# Mutating a minibinder against 4-coumarate–CoA ligase

The target is 4-coumarate–CoA ligase from Streptomyces.

Target sequence: MFRSEYADVPLVELPIHDAALAPAGLEAPLLTHPGIADAAVIGTCDDDGNEIPHAYVVRQPARTDLSEAEIMMYVAERVAPYKRIRHVTFIDGVPRAAPGKIRRRQLRERA

Starting minibinder: DEHLEFHDRGPWGNMTANIFRAASGREFIIYVRLNDDGTMTFRWRDRQVRAPAPASERDRVAFARAVLRRLRRAQ

Co-folded model of the target and the binder:
Amino acid sequence: MFRSEYADVPLVELPIHDAALAPAGLEAPLLTHPGIADAAVIGTCDDDGNEIPHAYVVRQPARTDLSEAEIMMYVAERVAPYKRIRHVTFIDGVPRAAPGKIRRRQLRERA
Amino acid sequence: DEHLEFHDRGPWGNMTANIFRAASGREFIIYVRLNDDGTMTFRWRDRQVRAPAPASERDRVAFARAVLRRLRRAQ
Repeated sequence: MFRSEYADVPLVELPIHDAALAPAGLEAPLLTHPGIADAAVIGTCDDDGNEIPHAYVVRQPARTDLSEAEIMMYVAERVAPYKRIRHVTFIDGVPRAAPGKIRRRQLRERA
Repeated sequence: DEHLEFHDRGPWGNMTANIFRAASGREFIIYVRLNDDGTMTFRWRDRQVRAPAPASERDRVAFARAVLRRLRRAQ
């Protein structure tokens, strides 16, 4: 009943940047894992239109045994369910334009 | 269309994720920001829209659900 009250509210379309929303603060919990040397997280869109966290992880050289499942479980114990990482890709280095400036577009293009 | 129940919300970047759940168990998320000028910005997939905000928080959740449905249909 009350939901129909919003069917006619005007929605003004805005220009959008190409980049998806970045999940706030997911790099920090990843970097507490001693087997992770570096990490970046982007939002990628699933078939239902949800932005899902996708982590790109550089493992420490001695931890090539570190699995996607271990990383996903590590984060899942430390964040709210909607922030849980759904995919992990292992990479050799996180692309950056400058210290602290991750080139997230390059990561999104890999997905 | 599918009935969507409000499930949860929480921070996501400079916006708030609003998580809705269908009877099937599938989750649908729309990202929301209340702007200083009394409007709301909504982001879903590659869409971004602006609309006047309802006054109460309860009405804002119902509004977010309606916007999500409208954006999904237009897809």

Every structure and effect on binding described here is a computer prediction, not a measurement.

1. Do A66G and R70Y make this a weaker binder? No, predicted binding is about the same, and the starting sequence remains the working design. Arg70 hydrogen-bonds to the backbone of the target's Tyr6, Ala7 and Val9. Tyrosine gives up those bonds but packs against target Phe2, which may compensate, while Gly66 loses alanine's contact with target Tyr6.

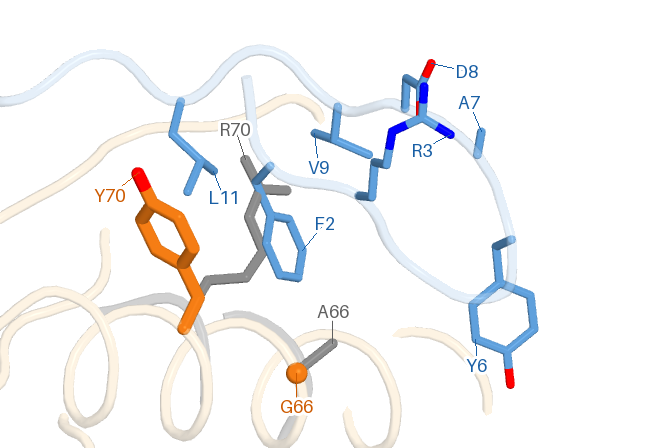
R70Y and A66G near target Phe2, Tyr6 and Leu11, with old side chains gray, new ones orange and target residues blue. Each close-up shows one of several predicted models, with close polar atoms joined by dashes; the text counts only contacts that most of the models share.

2. Do W44F and V49A compromise binding? Yes, predicted binding falls sharply, with no reliable placement on the target. In the working design, Trp44 rests on target Gly49, and Val49 on target Leu11 and Glu13. Both replacements are smaller, so either could leave a gap.

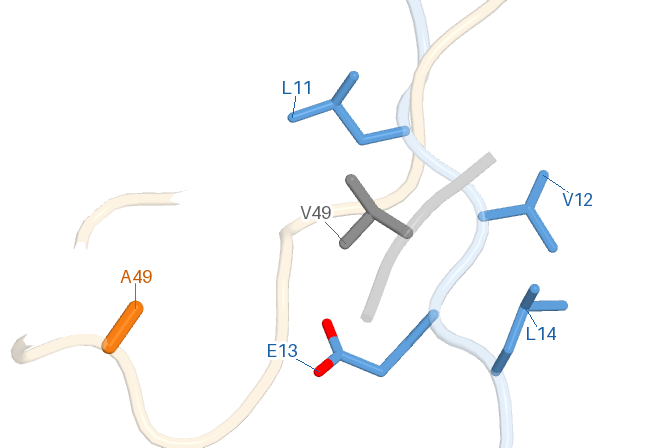
V49A, overlaid on the earlier pose, beside target Leu11 and Glu13.

3. Do I19L and V49A compromise recognition of the target? Yes, predicted recognition is far worse, again without a dependable pose. Leucine reshapes the side chain lying against target Tyr82. The shared V49A is the natural suspect, although it has not been tested alone.

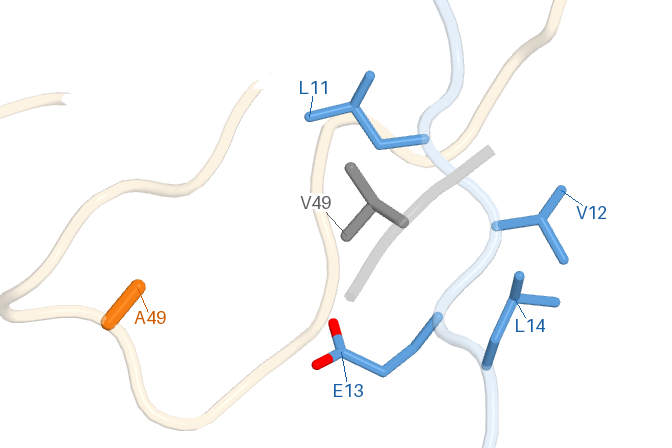
V49A beside target Leu11 through Leu14, superimposed on the earlier pose.

4. Do D59E and F63L weaken the binder? No, modelled binding hardly moves, and neither is kept. Leu63 covers target Tyr6 and Val9 as phenylalanine did, so an aromatic ring seems unnecessary. Glu59 brings its negative charge close to target Glu5, a potentially unfavorable pairing.

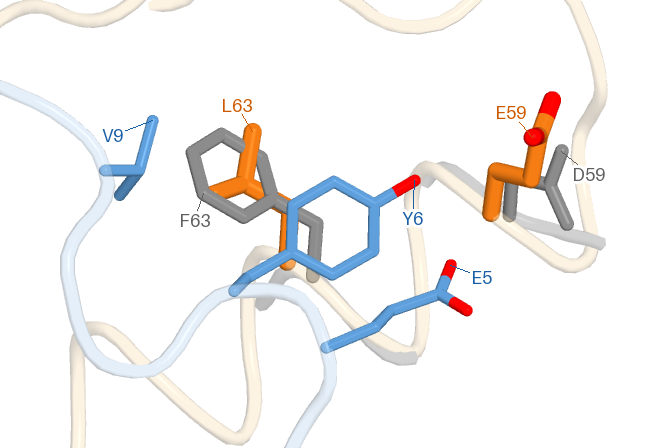
F63L and D59E with target Glu5, Tyr6 and Val9.

5. Is binding compromised by Q48N and R65P? Yes, severely in the prediction, which settles on no convincing complex. Gln48 pairs its backbone with target Leu14 and packs against target Leu14 and Ile16, where asparagine has less reach. Arg65 has no consistent target contact, but proline could disrupt the binder helix it occupies.

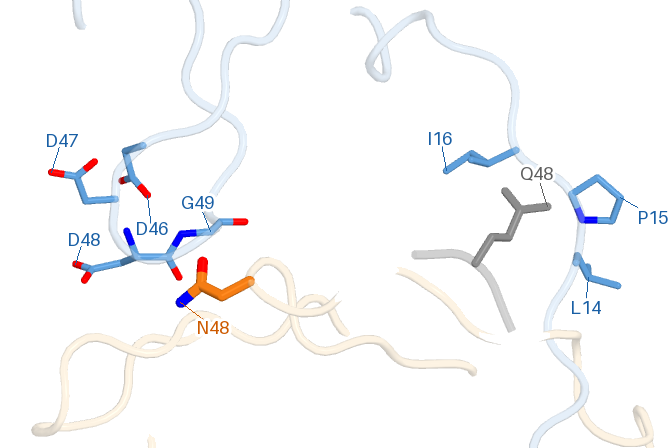
Q48N, placed on the earlier pose, near target Leu14 and Ile16.

6. Do I29Q and F63L compromise recognition? No, predicted recognition improves, and this mutant becomes the working design. Gln29 keeps isoleucine's packing and backbone hydrogen bond with target Asn50, a polar neighbor that may suit it better. Leu63 still covers target Tyr6 and Val9, and the binder's Pro54, Asp59 and Ala62 close in on Tyr6. Similar shifts accompanied F63L earlier without a gain, hinting at Gln29 without isolating it.

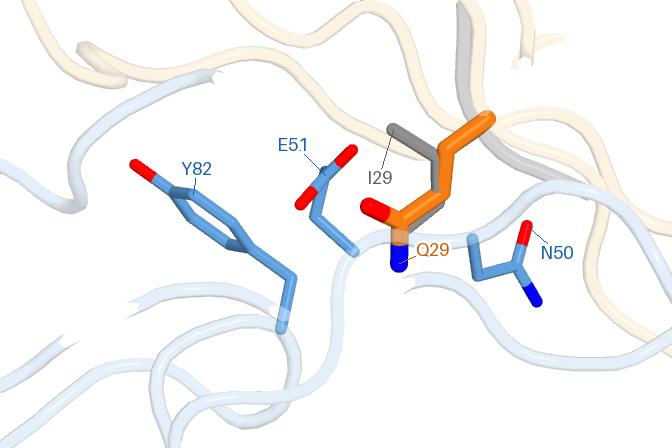
I29Q with target Asn50, Glu51 and Tyr82.

7. Do R26I and R43Y make a weaker binder? Yes, much weaker by prediction, with no trustworthy pose. Isoleucine cannot replace Arg26's salt bridge to target Asp48. A rigid tyrosine may also fit poorly where flexible Arg43 lies along target Ile16 and Leu21.

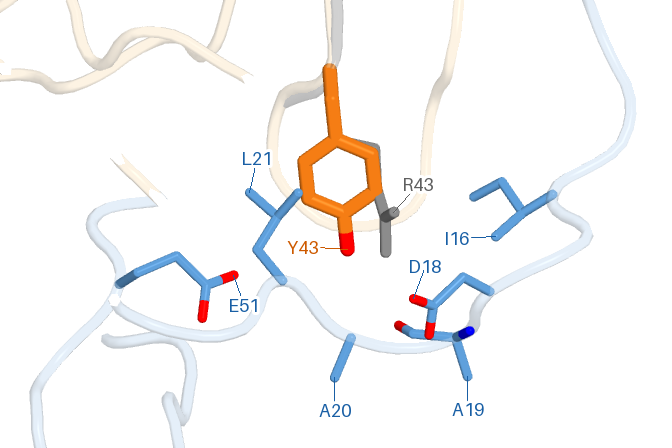
R43Y, overlaid on the earlier pose, near target Ile16, Ala19 and Leu21.

8. Do G10D and Q29W compromise binding? No, computed binding stays roughly level, and the working design stands. Trp29 retains the contacts with target Asn50 and reaches Ile52, Pro53 and Arg86 beyond it. Asp10 packs on target Tyr82, but the binder's Pro11, Trp12 and Ala17 lose their hold on that residue, perhaps cancelling the gains.

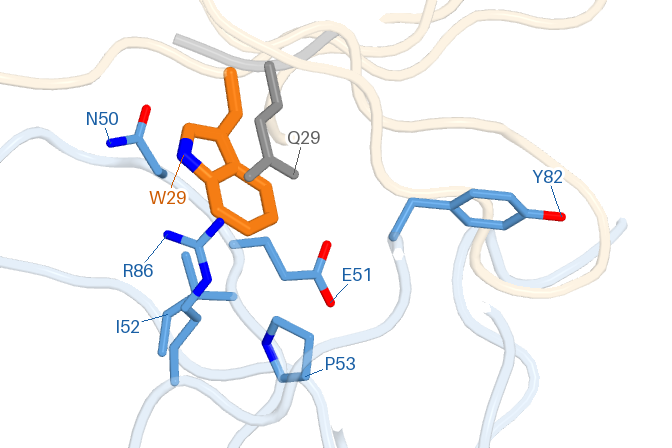
Q29W among target Asn50, Ile52, Pro53 and Arg86.

9. Does recognition suffer with R50M and A51V? No, it is predicted to be essentially unaffected, and neither is adopted. Met50 preserves arginine's backbone pairing with target Val12 and its packing on target Leu14, so the charge appears dispensable. Met50 also packs against target Val12, and Val51 against target Val9, without evident benefit.

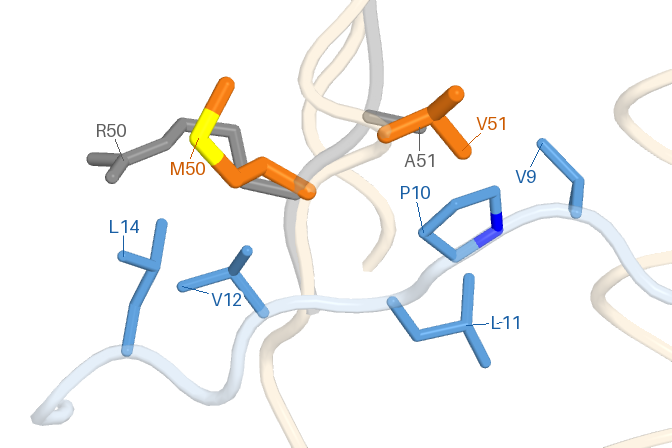
R50M and A51V along target Val9, Val12 and Leu14.

10. Do I19W and V49Q weaken the binder? Yes, predicted binding drops steeply, and no credible pose emerges. Tryptophan may crowd target Tyr82, while glutamine puts a polar group where valine met target Leu11. Every mutant replacing Val49 has fared badly, though always with a second mutation.

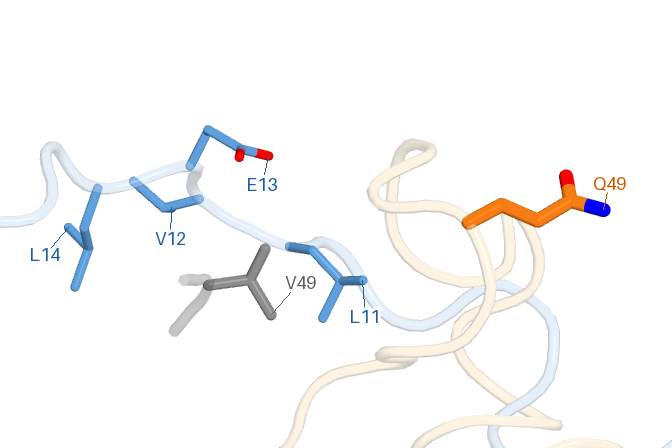
V49Q, set onto the earlier pose, beside target Leu11 and Glu13.

11. Do Q29T and V67T compromise binding? They don't; they are predicted to strengthen it, and both join the working design. Thr29 adds a hydrogen bond to target Asn50 and backbone pairing with target Asp48, while the binder's Arg45 gains a salt bridge to target Asp47. Thr67 touches target Leu11 just as the similarly shaped valine did, making Thr29 the likelier contributor.

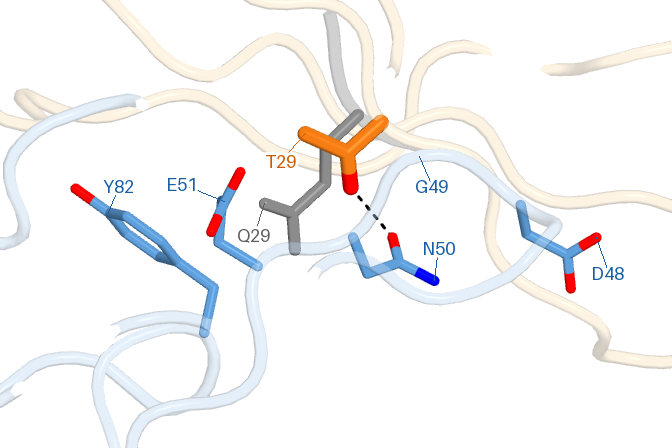
Q29T beside target Asp48, Gly49 and Asn50.

12. Do F28Y and Q48R compromise recognition? Yes, modelled recognition is far poorer. Arg48 keeps glutamine's contacts and adds a hydrogen bond to the backbone of target Pro15. However, Tyr28 only grazes target Asp48, where phenylalanine packed, and the binder's Thr29 loses its newly gained bonds. Loosening at this loop may outweigh the addition.

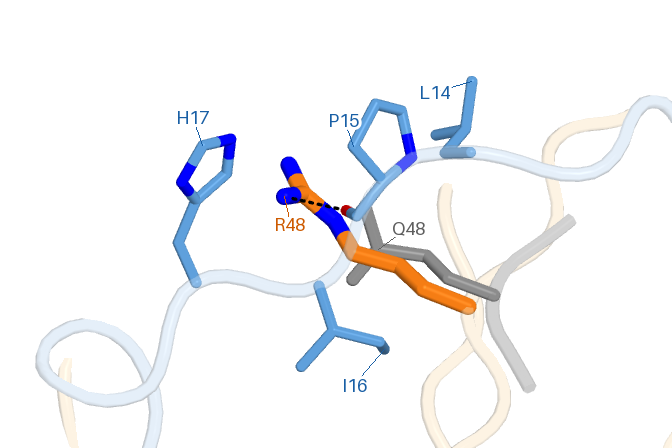
Q48R with target Leu14, Pro15 and Ile16.

13. Is the binder weaker with T29L and A62L? Yes, it is predicted to be weaker. Leu62 simply preserves alanine's contact with target Tyr6. Leu29 has no hydroxyl and loses threonine's extra bonds to target Asn50 and Asp48, and the binder's Arg45 loses its salt bridge to target Asp47. Those losses plausibly explain the decline.

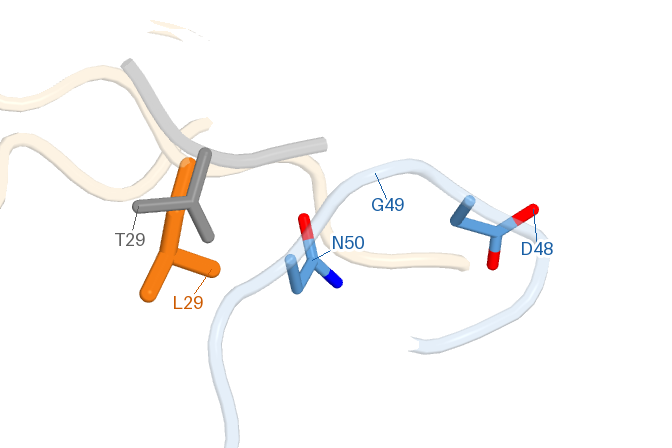
T29L next to target Asp48, Gly49 and Asn50.

14. Is binding compromised by H7V and Q48A? No, it is predicted to be much stronger, and both enter the working design. Ala48 sheds glutamine's packing on target Leu14 but keeps the backbone pairing and the contact with target Ile16. Elsewhere, the binder's Asn14 now hydrogen-bonds to the backbone of target Ala20 and Ala22, and its Trp12 shifts onto target Ala24. Neither residue at binder position 7 steadily touches the target, so the benefit may be indirect and cannot be assigned to either mutation.

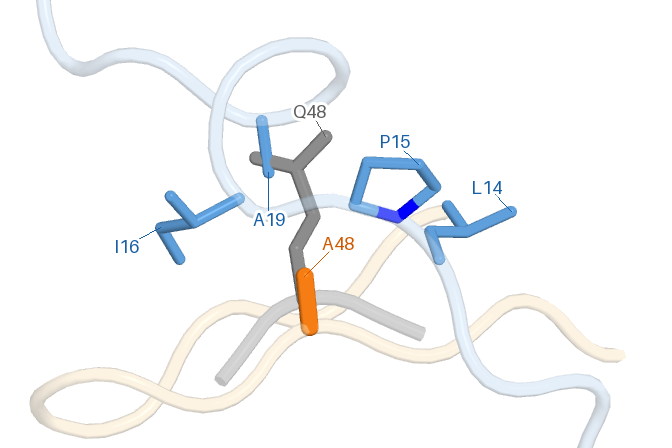
Q48A with target Leu14, Pro15, Ile16 and Ala19.

15. Do R50Q and D59N compromise recognition? Yes, predicted recognition falls a long way. Gln50 keeps the backbone pairing with target Val12 but no longer packs against it, as arginine and methionine can. Asn59 still touches target Tyr6. The binder's Asn14 also loses its hydrogen bonds, a distant effect the local contacts do not explain.

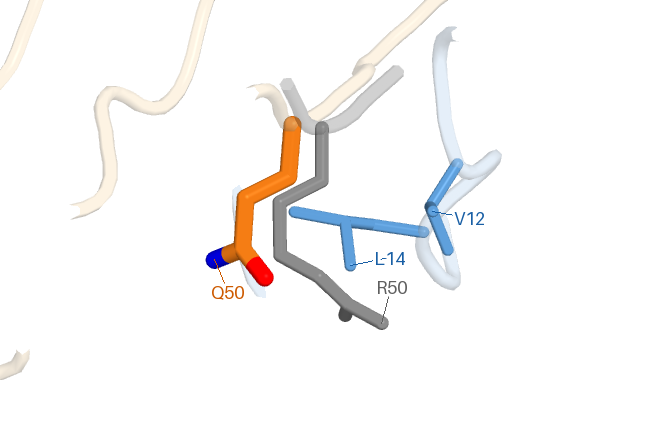
R50Q beside target Val12 and Leu14.

16. Do R45H and R69Q make a weaker binder? Yes, far weaker in the model. Arg45 lies against target Cys45 and Asp47, whereas the shorter, mostly neutral histidine reaches only Asp47. Binder position 69 makes no lasting contact before or after. Again the binder's Asn14 lets go of the target, for no clear local reason.

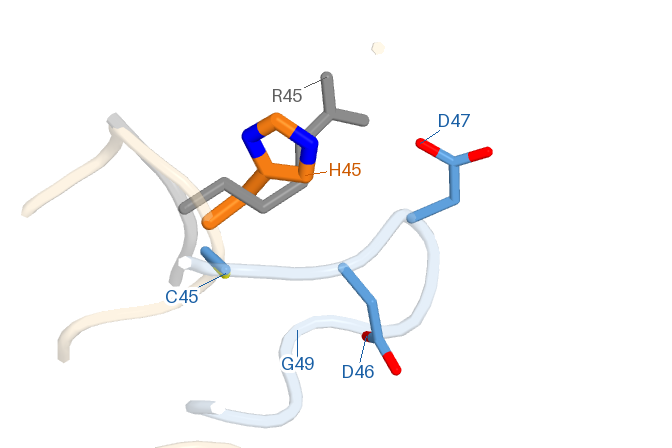
R45H near target Cys45, Asp47 and Gly49.

17. Do I19L and Y31F compromise binding? Yes, computed binding is weaker, so neither is kept. Leu19 stays on target Tyr82 and adds target Pro81. Phe31 lacks the hydroxyl that bonded to the backbone of target Glu51, and it loses target Leu21 too, making it the likelier cause. That a pose survives with I19L also strengthens the suspicion against V49A in the third mutant.

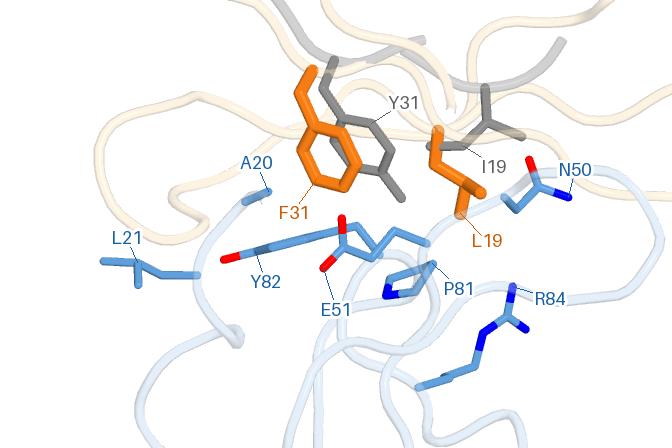
Y31F and I19L with target Leu21, Glu51, Pro81 and Tyr82.

The best design is mutant 14, which carries H7V, I29T, Q48A, F63L and V67T and is predicted to bind far better than the start, with a confidently modelled interface.

Final sequence: DEHLEFVDRGPWGNMTANIFRAASGREFTIYVRLNDDGTMTFRWRDRAVRAPAPASERDRVALARATLRRLRRAQ

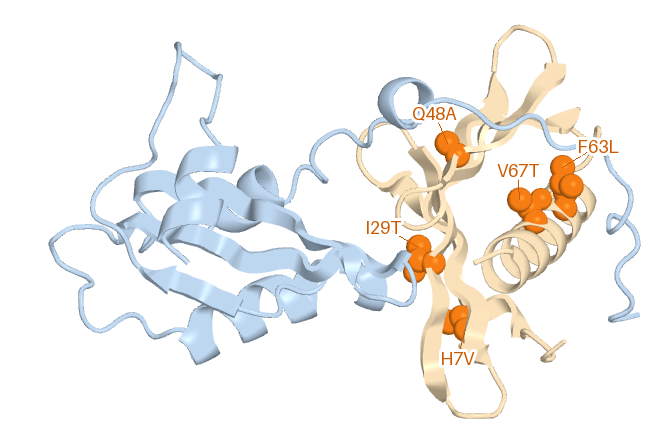
The final complex, with the target pale blue, the binder pale orange and the side chains that differ from the start as orange spheres.

So what does this target want? Mutations came in pairs, so single-position preferences are inferences. The predictions favor backbone pairing with target Val12 and Leu14, supported on the binder by alanine at 48, valine at 49 and a long side chain, such as arginine or methionine, at 50. At the target's Asp47–Glu51 stretch, they favor a small hydrogen-bonding threonine at binder position 29, phenylalanine at 28, tyrosine's hydroxyl at 31 and arginines at 26 and 45 facing the aspartates.

The best models also keep the binder's Asn14 bonded to target Ala20 and Ala22, its Trp12 and Ile19 against target Tyr82, and its Arg43 along target Ile16 and Leu21. Against target Tyr6 and Val9, leucine suffices at binder position 63.

The predictions argue against shrinking Val49 or making it polar, removing the hydroxyls at 29 and 31, replacing the arginines at 26, 43 and 45, or putting proline in the helix. Extra contacts alone are a poor guide, since several mutants gain them with no predicted improvement in binding.